The target was a hemerythrin-like domain-containing protein from Thermodesulfobacterium geofontis.

Target sequence: MRFFNWDENLATGIPECDLQHKKLINMFNAIYDSIRLNIDKKALKEALDSLIDYFDKHFAFEEKLMEKYQYPEINIHREEHKNFKEALNKILQNPNEEINFLEVLKFFKNWWFNHILTMDKKYGPFLEAKMKK

Starting nanobody, numbered sequentially along the chain: EVQLVESGGGQVETGGSLRLSCQASGSTSGIGLTAWFRQRPGKEREFVATIYVDIGLTTYGSSVKGRFTISRDNAKSTVYLQMNSLKPEDTAVYYCYASDEDSESWGQGTQVTVSS

Co-folded model of the target and the binder:
Amino acid sequence: MRFFNWDENLATGIPECDLQHKKLINMFNAIYDSIRLNIDKKALKEALDSLIDYFDKHFAFEEKLMEKYQYPEINIHREEHKNFKEALNKILQNPNEEINFLEVLKFFKNWWFNHILTMDKKYGPFLEAKMKK
Amino acid sequence: EVQLVESGGGQVETGGSLRLSCQASGSTSGIGLTAWFRQRPGKEREFVATIYVDIGLTTYGSSVKGRFTISRDNAKSTVYLQMNSLKPEDTAVYYCYASDEDSESWGQGTQVTVSS
Repeated sequence: MRFFNWDENLATGIPECDLQHKKLINMFNAIYDSIRLNIDKKALKEALDSLIDYFDKHFAFEEKLMEKYQYPEINIHREEHKNFKEALNKILQNPNEEINFLEVLKFFKNWWFNHILTMDKKYGPFLEAKMKK
Repeated sequence: EVQLVESGGGQVETGGSLRLSCQASGSTSGIGLTAWFRQRPGKEREFVATIYVDIGLTTYGSSVKGRFTISRDNAKSTVYLQMNSLKPEDTAVYYCYASDEDSESWGQGTQVTVSS
């Protein structure tokens, strides 16, 4: 059973964005499996850091695309990306708590699932129309 | 369902090298994690190395880091474990693991014996 399932309801309709979303889902599932297998905490941290790095690149790709085609709500979308990164950073860098990898992964998954449905899908029709020109 | 077959085990002297192979067959779509584990005599199964297929990230157990290298040949659906500078403590049955979209699979194991 997959920790995070791709569902057609998640599709933005922009092929490269959907491809990156599917890669991220695969990374979530691989890290979840690593947690279940009790892989060393140092190795789990490397995997989580790699997931975060890919998200940064993915957000930059989305923002660049939205900027290129002058998506009207780009500022709201950028702010949501920024707020999430700040929240995640606080969780990971809290000096009073050990990292609970499963809880961090669940938080990350739940936020991102909602982000796709409420924000990424909004840019799909707009960008699709502009990119056909 | 993925089926895994390990090979390449055997006997080698301290300081020697071996390369293990894990060939996947059946449905391999959506494989995200592949790993090697080992079970040393009288011990519980322990993590050796992982590869996160979509990004190629590799991670290692502390006792093997710097000596072992995990890699994948996507065209052959094969994962390798290159083991260098082998020590008697590396004597174990080595198991290949893979997870995919619907299931997880373990190989049957291959014996590695490092003599002093």

All structures and binding outcomes here were computed, not measured.

The first variant had asparagine in place of Thr50 in the binder's CDR2 and tyrosine in place of Glu104 in CDR3. Thr50 had only grazed the target's Ile39, while Glu104 had formed a salt bridge with the target's Arg36. The result was a large predicted loss, and the starting design remained the template. No reliable pose emerged. Tyrosine cannot supply the charge for that bridge, but either swap could have been responsible.

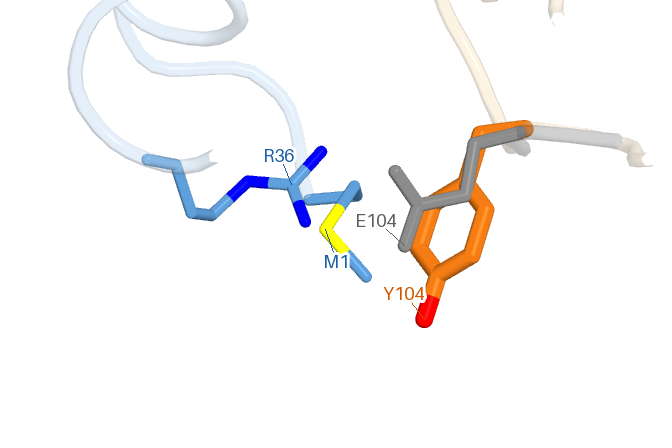
Tyrosine in place of Glu104 near the target's Met1 and Arg36, with the old side chain gray, the new one orange and target residues blue. Only one of the repeated predictions is pictured each time, with dashes for its possible hydrogen bonds; only those that persist from model to model count as bonds in the text.

Next came glutamine alone in place of Glu104, the partner of the target's Arg36. This was predicted to impair binding and was not kept. Gln104 hydrogen-bonded to the target's Asp33 instead. Since glutamine has nearly the shape of glutamate, the missing negative charge was the likely cause.

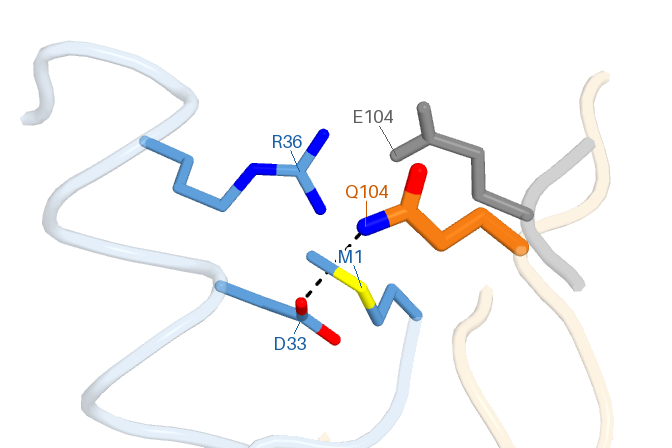
Glutamine in place of Glu104, with the target's Met1, Asp33 and Arg36.

Two CDR3 swaps followed, glutamate in place of Tyr97 and glutamine in place of Asp100. Tyr97 had packed against the target's Leu37, and Asp100 had just brushed the target's Arg2. The calculation strongly disfavored the pair, which was dropped. The complex could not be modelled with confidence. Replacing an aromatic ring with a charge beside a leucine was plausibly costly, though that swap was not tested alone.

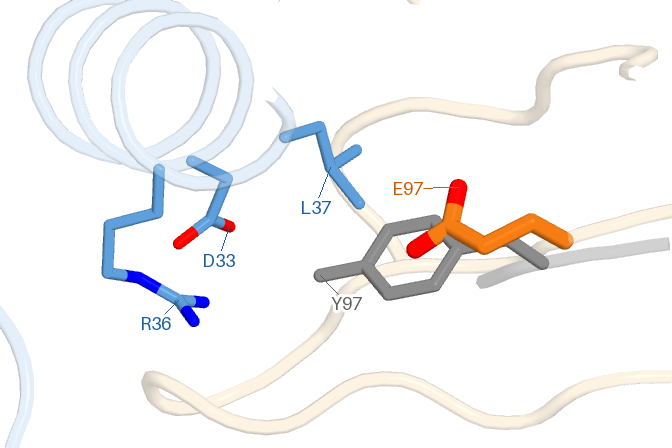
Glutamate in place of Tyr97, with the target's Asp33, Arg36 and Leu37.

In CDR2, glutamate in place of Thr50 was combined with valine in place of Leu57. The threonine had lain at the edge of the target's Ile39, and the leucine against its Ala47. This variant was predicted to bind much more weakly, so the template stood. Glu50 hydrogen-bonded to the target's Ser34 and Val57 met its Met27 and Ser50, but the binder's Leu33 and Trp106 lost contact with target Asp33 and Leu37, respectively. Such scattered changes suggested that the binder had shifted.

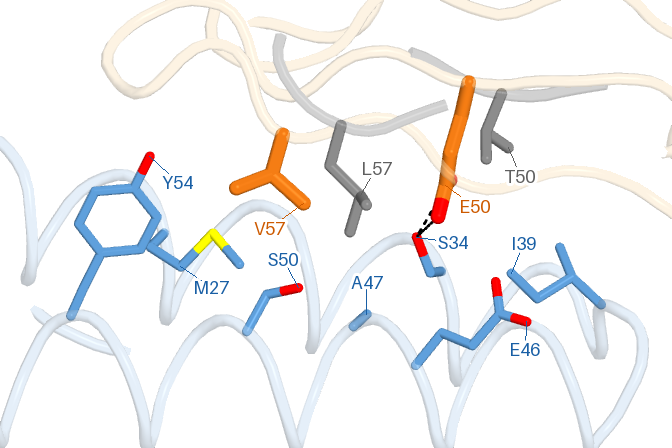
Valine in place of Leu57 and glutamate in place of Thr50, with the target's Met27, Ser34, Ile39, Glu46, Ala47, Ser50 and Tyr54.

Glycine in place of Glu104 removed the side chain that had paired with the target's Arg36. A predicted loss followed, and the swap was discarded. Gly104 made no lasting contact, the binder's Leu33 and Ser99 let go of target Asp33, and its Lys65 lost a salt bridge to target Glu46. As with glutamine, the acid seemed to be what was missing.

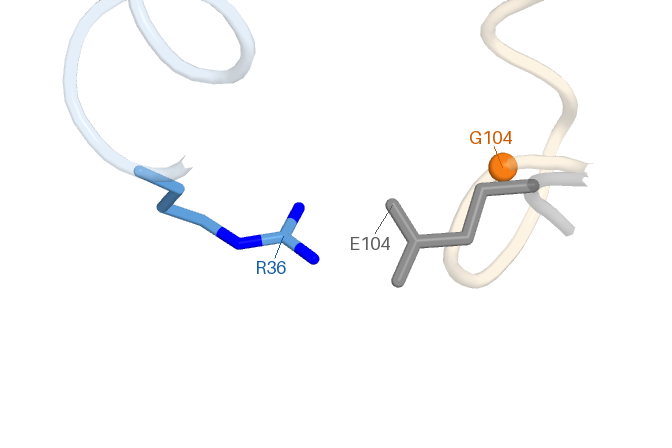
Glycine in place of Glu104, with the target's Arg36.

Another variant put glutamate in place of Gly56 in CDR2 and phenylalanine in place of Asp100 in CDR3. The glycine had no stable contact, and the aspartate had only skimmed the target's Arg2. Together they gave a predicted gain and became the new template. Neither new residue touched the target more than the old one had, so their own contacts did not explain it. Elsewhere, the binder's Tyr97 gained a hydrogen bond to target Arg36, and its Lys65 no longer sat near the like-charged target Lys42. Either might have helped.

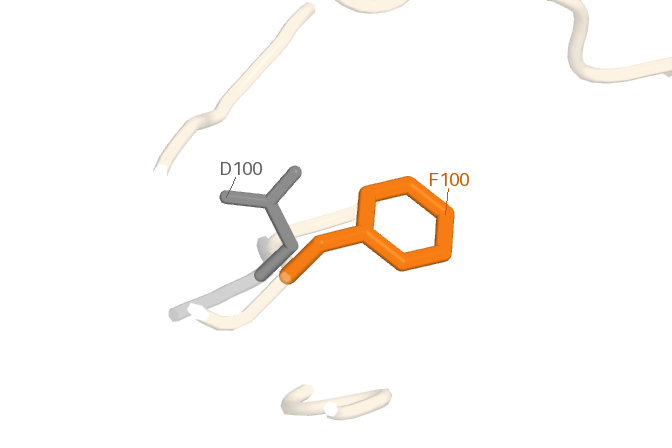
Phenylalanine in place of Asp100, with no target residue near enough to be drawn.

On this template, CDR2 received tyrosine in place of Asp54 and asparagine in place of Leu57. Asp54 had rested on the target's Lys23, and Leu57 on its Ala47 and Ser50. Binding was predicted to be badly impaired, and neither swap was kept. Tyr54 reached the target's Lys23, Asn26 and Met27, with a hydrogen bond to Asn26, but Asn57 hardly met target Ser50. The binder's Leu33, Tyr52 and Ile55 each lost a contact too. The ring's extra reach apparently could not offset the lost packing.

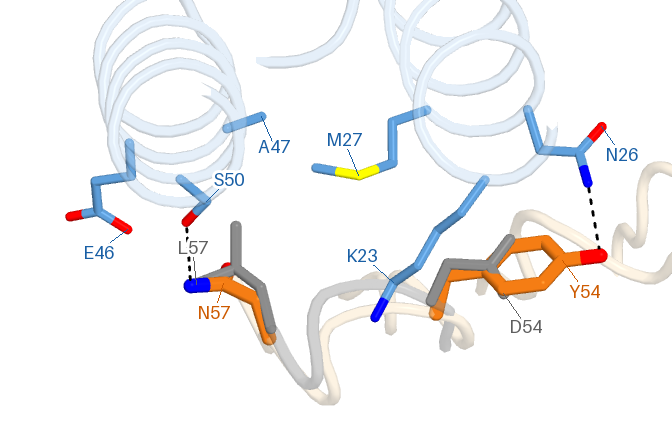
Tyrosine in place of Asp54 and asparagine in place of Leu57, with the target's Lys23, Asn26, Met27, Glu46, Ala47 and Ser50.

In CDR3, isoleucine in place of Ser99 came with phenylalanine in place of Glu101. The serine had hydrogen-bonded to the target's Asp33, and the glutamate had lain against its Arg2. The pair was set aside after a large predicted loss. Ile99 packed against target Ala30 and Asp33, and Phe101 against target Trp6 and Asn26, while the binder's Leu33, Tyr52 and Ile55 again lost contacts. Target Asp33 now had a hydrocarbon for a neighbor and the binder's acidic Glu104 close by, probably a poor setting for a carboxylate.

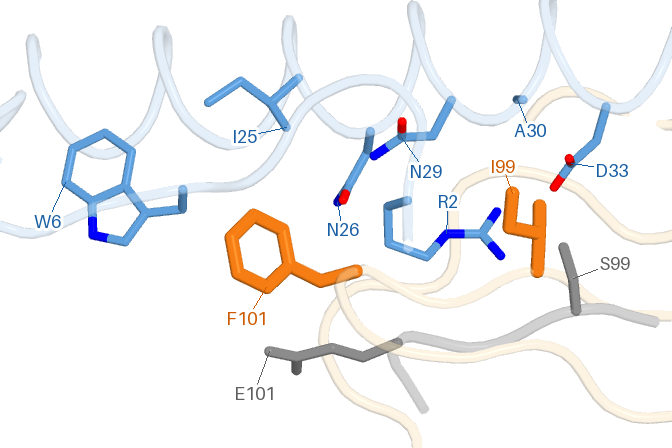
Phenylalanine in place of Glu101 and isoleucine in place of Ser99, with the target's Arg2, Trp6, Ile25, Asn26, Asn29, Ala30 and Asp33.

The next variant carried isoleucine in place of Thr59, a CDR2 residue touching the target's Ala43, and threonine in place of Ser99, the hydrogen-bond partner of its Asp33. It was heavily disfavored by the calculation and went no further. Ile59 spread over target Ala43, Glu46 and Ala47, but Thr99 only packed against Asp33, despite keeping a hydroxyl. The binder's Phe37 and Ile55 also parted from target Ile39 and Tyr54, respectively. The lost hydrogen bond was one suspect, though the swaps were not separated.

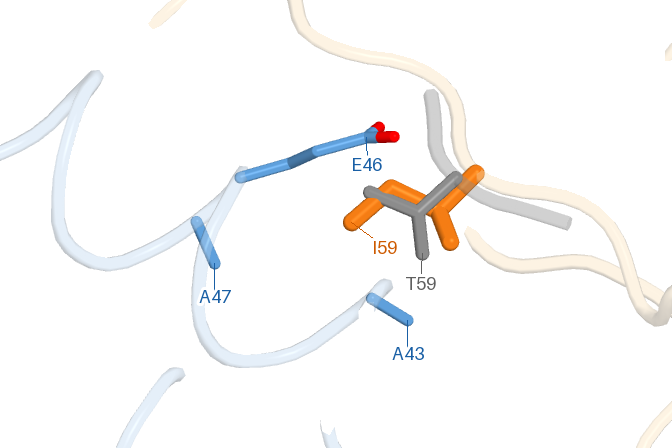
Isoleucine in place of Thr59, with the target's Ala43, Glu46 and Ala47.

Tyrosine in place of Ile55 was then paired with glutamine in place of Glu104. Ile55, in CDR2, had contacted the target's Met27 and Tyr54, and Glu104 had bridged to its Arg36. The variant was predicted to bind more weakly and was not adopted. Tyr55 packed among target Met27, Ile31, Ala47, Ser50 and Leu51 and hydrogen-bonded to the Met27 backbone, while Gln104 held Arg36 by a hydrogen bond only. Glutamine had already been unfavorable alone, so the tyrosine was not necessarily at fault.

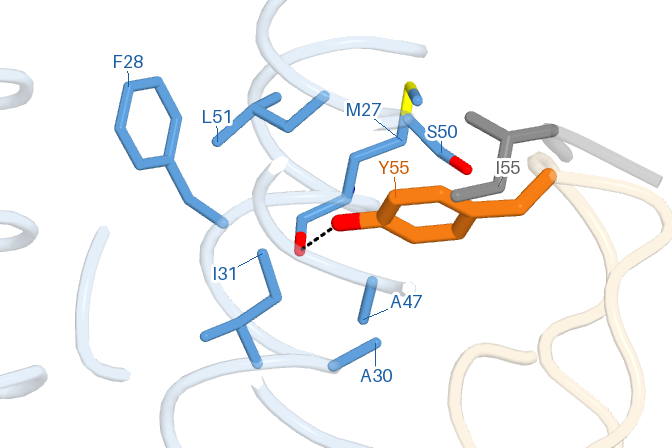
Tyrosine in place of Ile55, with the target's Met27, Phe28, Ala30, Ile31, Ala47, Ser50 and Leu51.

Methionine in place of Leu33 in CDR1 accompanied phenylalanine in place of Tyr52 in CDR2. Leu33 had touched the target's Ala30 and Asp33, and Tyr52 had covered its Ala30, Ile31 and Ala47 while hydrogen-bonding to its Ser34. The calculation disfavored this variant, leaving the template unchanged. Met33 retained only Ala30, and Phe52 kept the ring's packing but had no hydroxyl to offer Ser34. Either deficit could have mattered, as could the lost salt bridge between binder Lys65 and target Glu46.

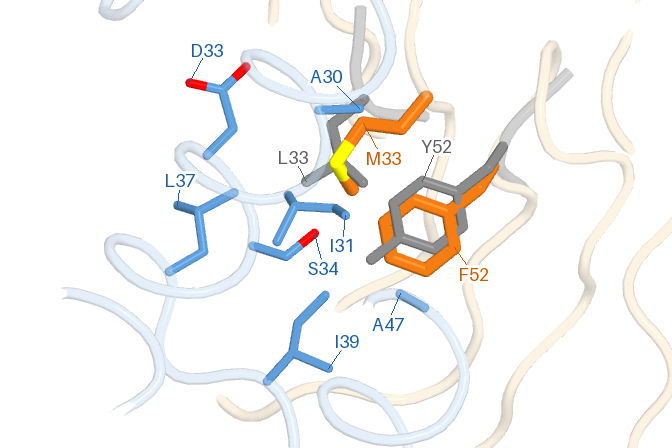
Phenylalanine in place of Tyr52 and methionine in place of Leu33, with the target's Ala30, Ile31, Asp33, Ser34, Leu37, Ile39 and Ala47.

Alanine in place of Leu33 shortened the side chain that had lain on the target's Ala30 and Asp33. This single swap brought a large predicted loss and was rejected. No dependable pose was found. A methyl group probably could not fill the space between CDR1 and the target helix.

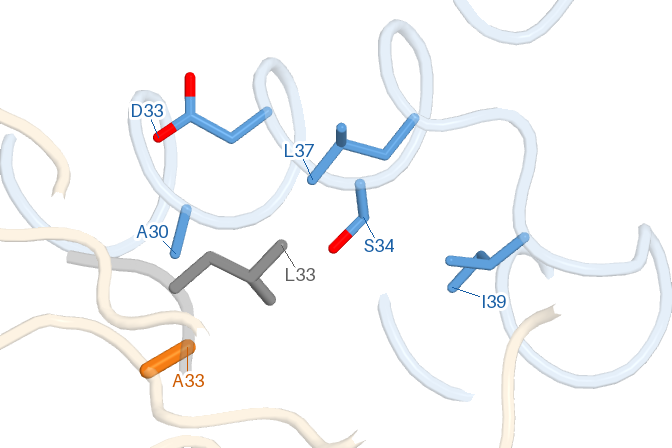
Alanine in place of Leu33, with the target's Ala30, Asp33, Ser34, Leu37 and Ile39.

Isoleucine in place of Leu57 changed only the branching of a residue that had packed against the target's Ala47 and Ser50. It was predicted to impair binding severely, and leucine stayed. Ile57 touched Ser50 but not Ala47, and the binder's Asp54 and Tyr97 lost their links to target Lys23 and Arg36, respectively. Branching next to the backbone, which the earlier valine shared, seemed a poor fit here.

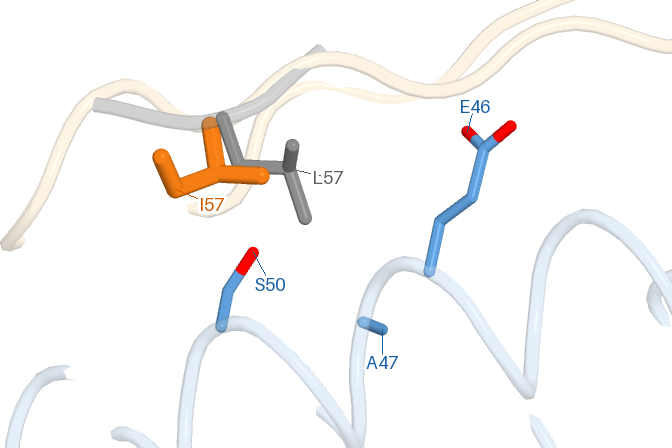
Isoleucine in place of Leu57, with the target's Glu46, Ala47 and Ser50.

Tyrosine in place of Asp54, the neighbor of the target's Lys23, was then tried alone. The outcome was a predicted loss, so aspartate remained. Tyr54 packed against target Asn26 and Met27, but the binder's Lys65 and Tyr97 lost their polar bonds to target Glu46 and Arg36. A small acid may suit the spot beside a lysine better than a ring does. The loss was milder than when Asn57 was also present, suggesting that asparagine had carried its own cost.

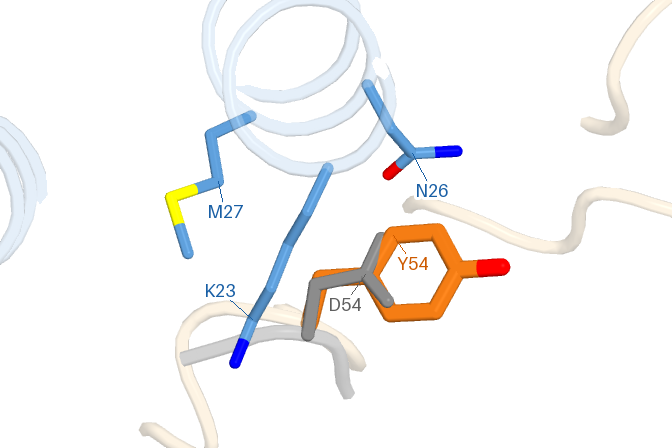
Tyrosine in place of Asp54, with the target's Lys23, Asn26 and Met27.

Leucine in place of Ile55 came together with glycine in place of Glu101. Ile55 had touched the target's Met27 and Tyr54, and Glu101 its Arg2. This variant was predicted to bind more tightly and took over as the template. Leu55 settled among target Met27, Ile31, Ser50 and Leu51, and the Gly101 backbone hydrogen-bonded to Arg2. The binder's Tyr52 and Thr59 added packing, although Tyr97 lost its hydrogen bond to target Arg36. A better fit in that largely nonpolar patch and a more pliable CDR3 were both plausible reasons.

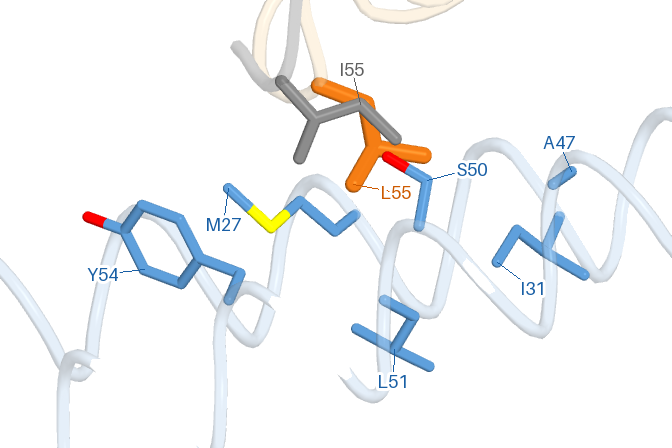
Leucine in place of Ile55, with the target's Met27, Ile31, Ala47, Ser50, Leu51 and Tyr54.

In CDR1, isoleucine in place of Gly32 added a side chain where the binder had barely reached the target's Ala30. The swap was predicted to improve binding and was carried into the template. Ile32 lay against target Asn26, Asn29 and Ala30. The binder's Asp54 gained a hydrogen bond to Asn26 and its Asp102 a salt bridge to target Arg2, while its Leu33 and Leu55 gave up some packing. The isoleucine probably covered helix surface that glycine had left open.

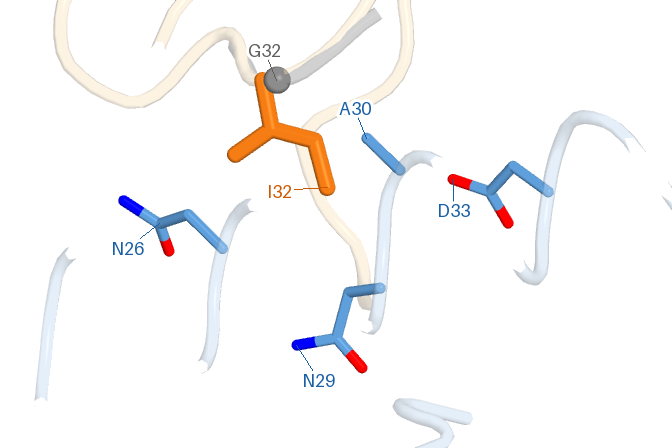
Isoleucine in place of Gly32, with the target's Asn26, Asn29, Ala30 and Asp33.

Methionine in place of Leu57 altered the residue resting on the target's Ala47. Predicted binding was essentially unchanged, and the template kept leucine. Met57 held Ala47 and picked up target Glu46, which the binder's Thr59 released. Like leucine, methionine is nonpolar and unbranched next to the backbone, which may be why it was tolerated.

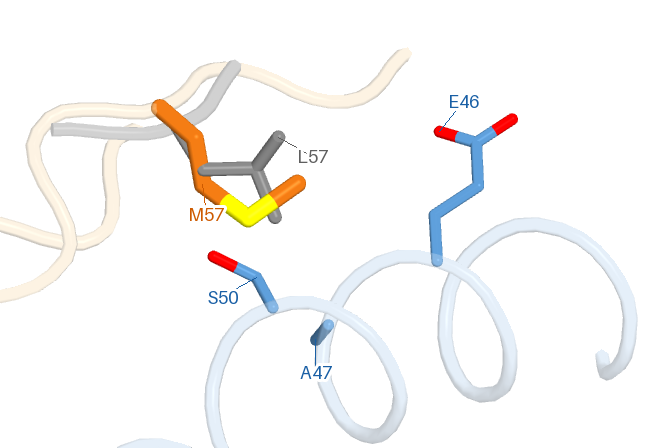
Methionine in place of Leu57, with the target's Glu46, Ala47 and Ser50.

Aspartate in place of Leu57 was combined with methionine in place of Tyr97. The old residues had packed against the target's Ala47 and Leu37, respectively. Far weaker binding was predicted, and the template was retained. The calculation produced no trustworthy pose. An acid on a nonpolar site beside target Glu46 was probably unfavorable, and losing the tyrosine ring may have added to the cost.

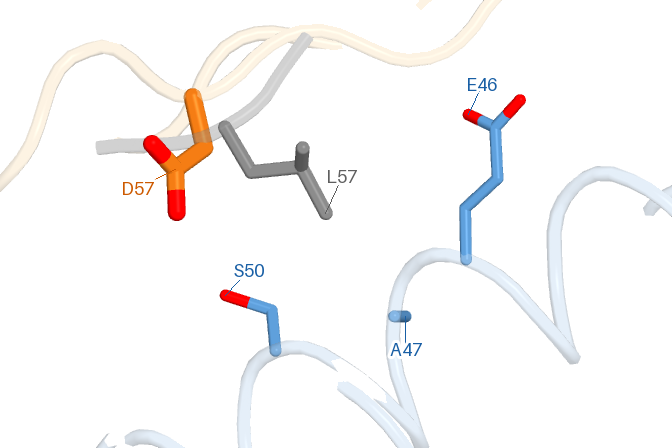
Aspartate in place of Leu57, laid onto the earlier design's pose, with the target's Glu46, Ala47 and Ser50.

The best design overall carried Ile32, Leu55, Glu56, Phe100 and Gly101. It had a confidently modelled interface and a large predicted gain over the start.

Final sequence: EVQLVESGGGQVETGGSLRLSCQASGSTSGIILTAWFRQRPGKEREFVATIYVDLELTTYGSSVKGRFTISRDNAKSTVYLQMNSLKPEDTAVYYCYASFGDSESWGQGTQVTVSS

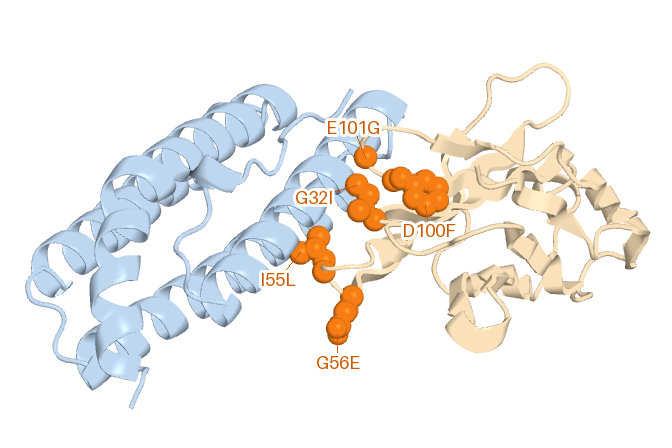
The whole final complex, with the target pale blue, the binder pale orange and side chains that differ from the start as orange spheres.

Against this target, the predictions favored close nonpolar packing on the helices. That meant isoleucine at binder position 32 over target Asn26, Asn29 and Ala30, leucine at 33 on target Ala30, and leucine or methionine at 57 on target Ala47. Leucine at 55 fitted against target Met27 and Leu51, though its predicted gain was shared with Gly101. The binder's Tyr52 covered target Ala30, Ile31 and Ala47, while Tyr97 and the framework residues Phe37, Phe47 and Trp106 lined target Leu37 through Ala43. None of these aromatics was tested alone.

Among polar contacts, the predictions most clearly favored glutamate at binder position 104 opposite target Arg36, and aspartate over tyrosine at 54, near target Lys23 and Asn26. The best model also paired binder Ser99 with target Asp33, the Tyr52 hydroxyl with target Ser34, binder Lys65 with target Glu46 and binder Asp102 with target Arg2.

The predictions argued against removing the charge at binder position 104, shrinking Leu33 or putting isoleucine at 57. On the weaker evidence of paired swaps, they also disfavored valine or polar residues at 57 and replacing Thr50, Tyr97 or Ser99. Extra contacts at one position often came with a predicted loss when established ones gave way elsewhere.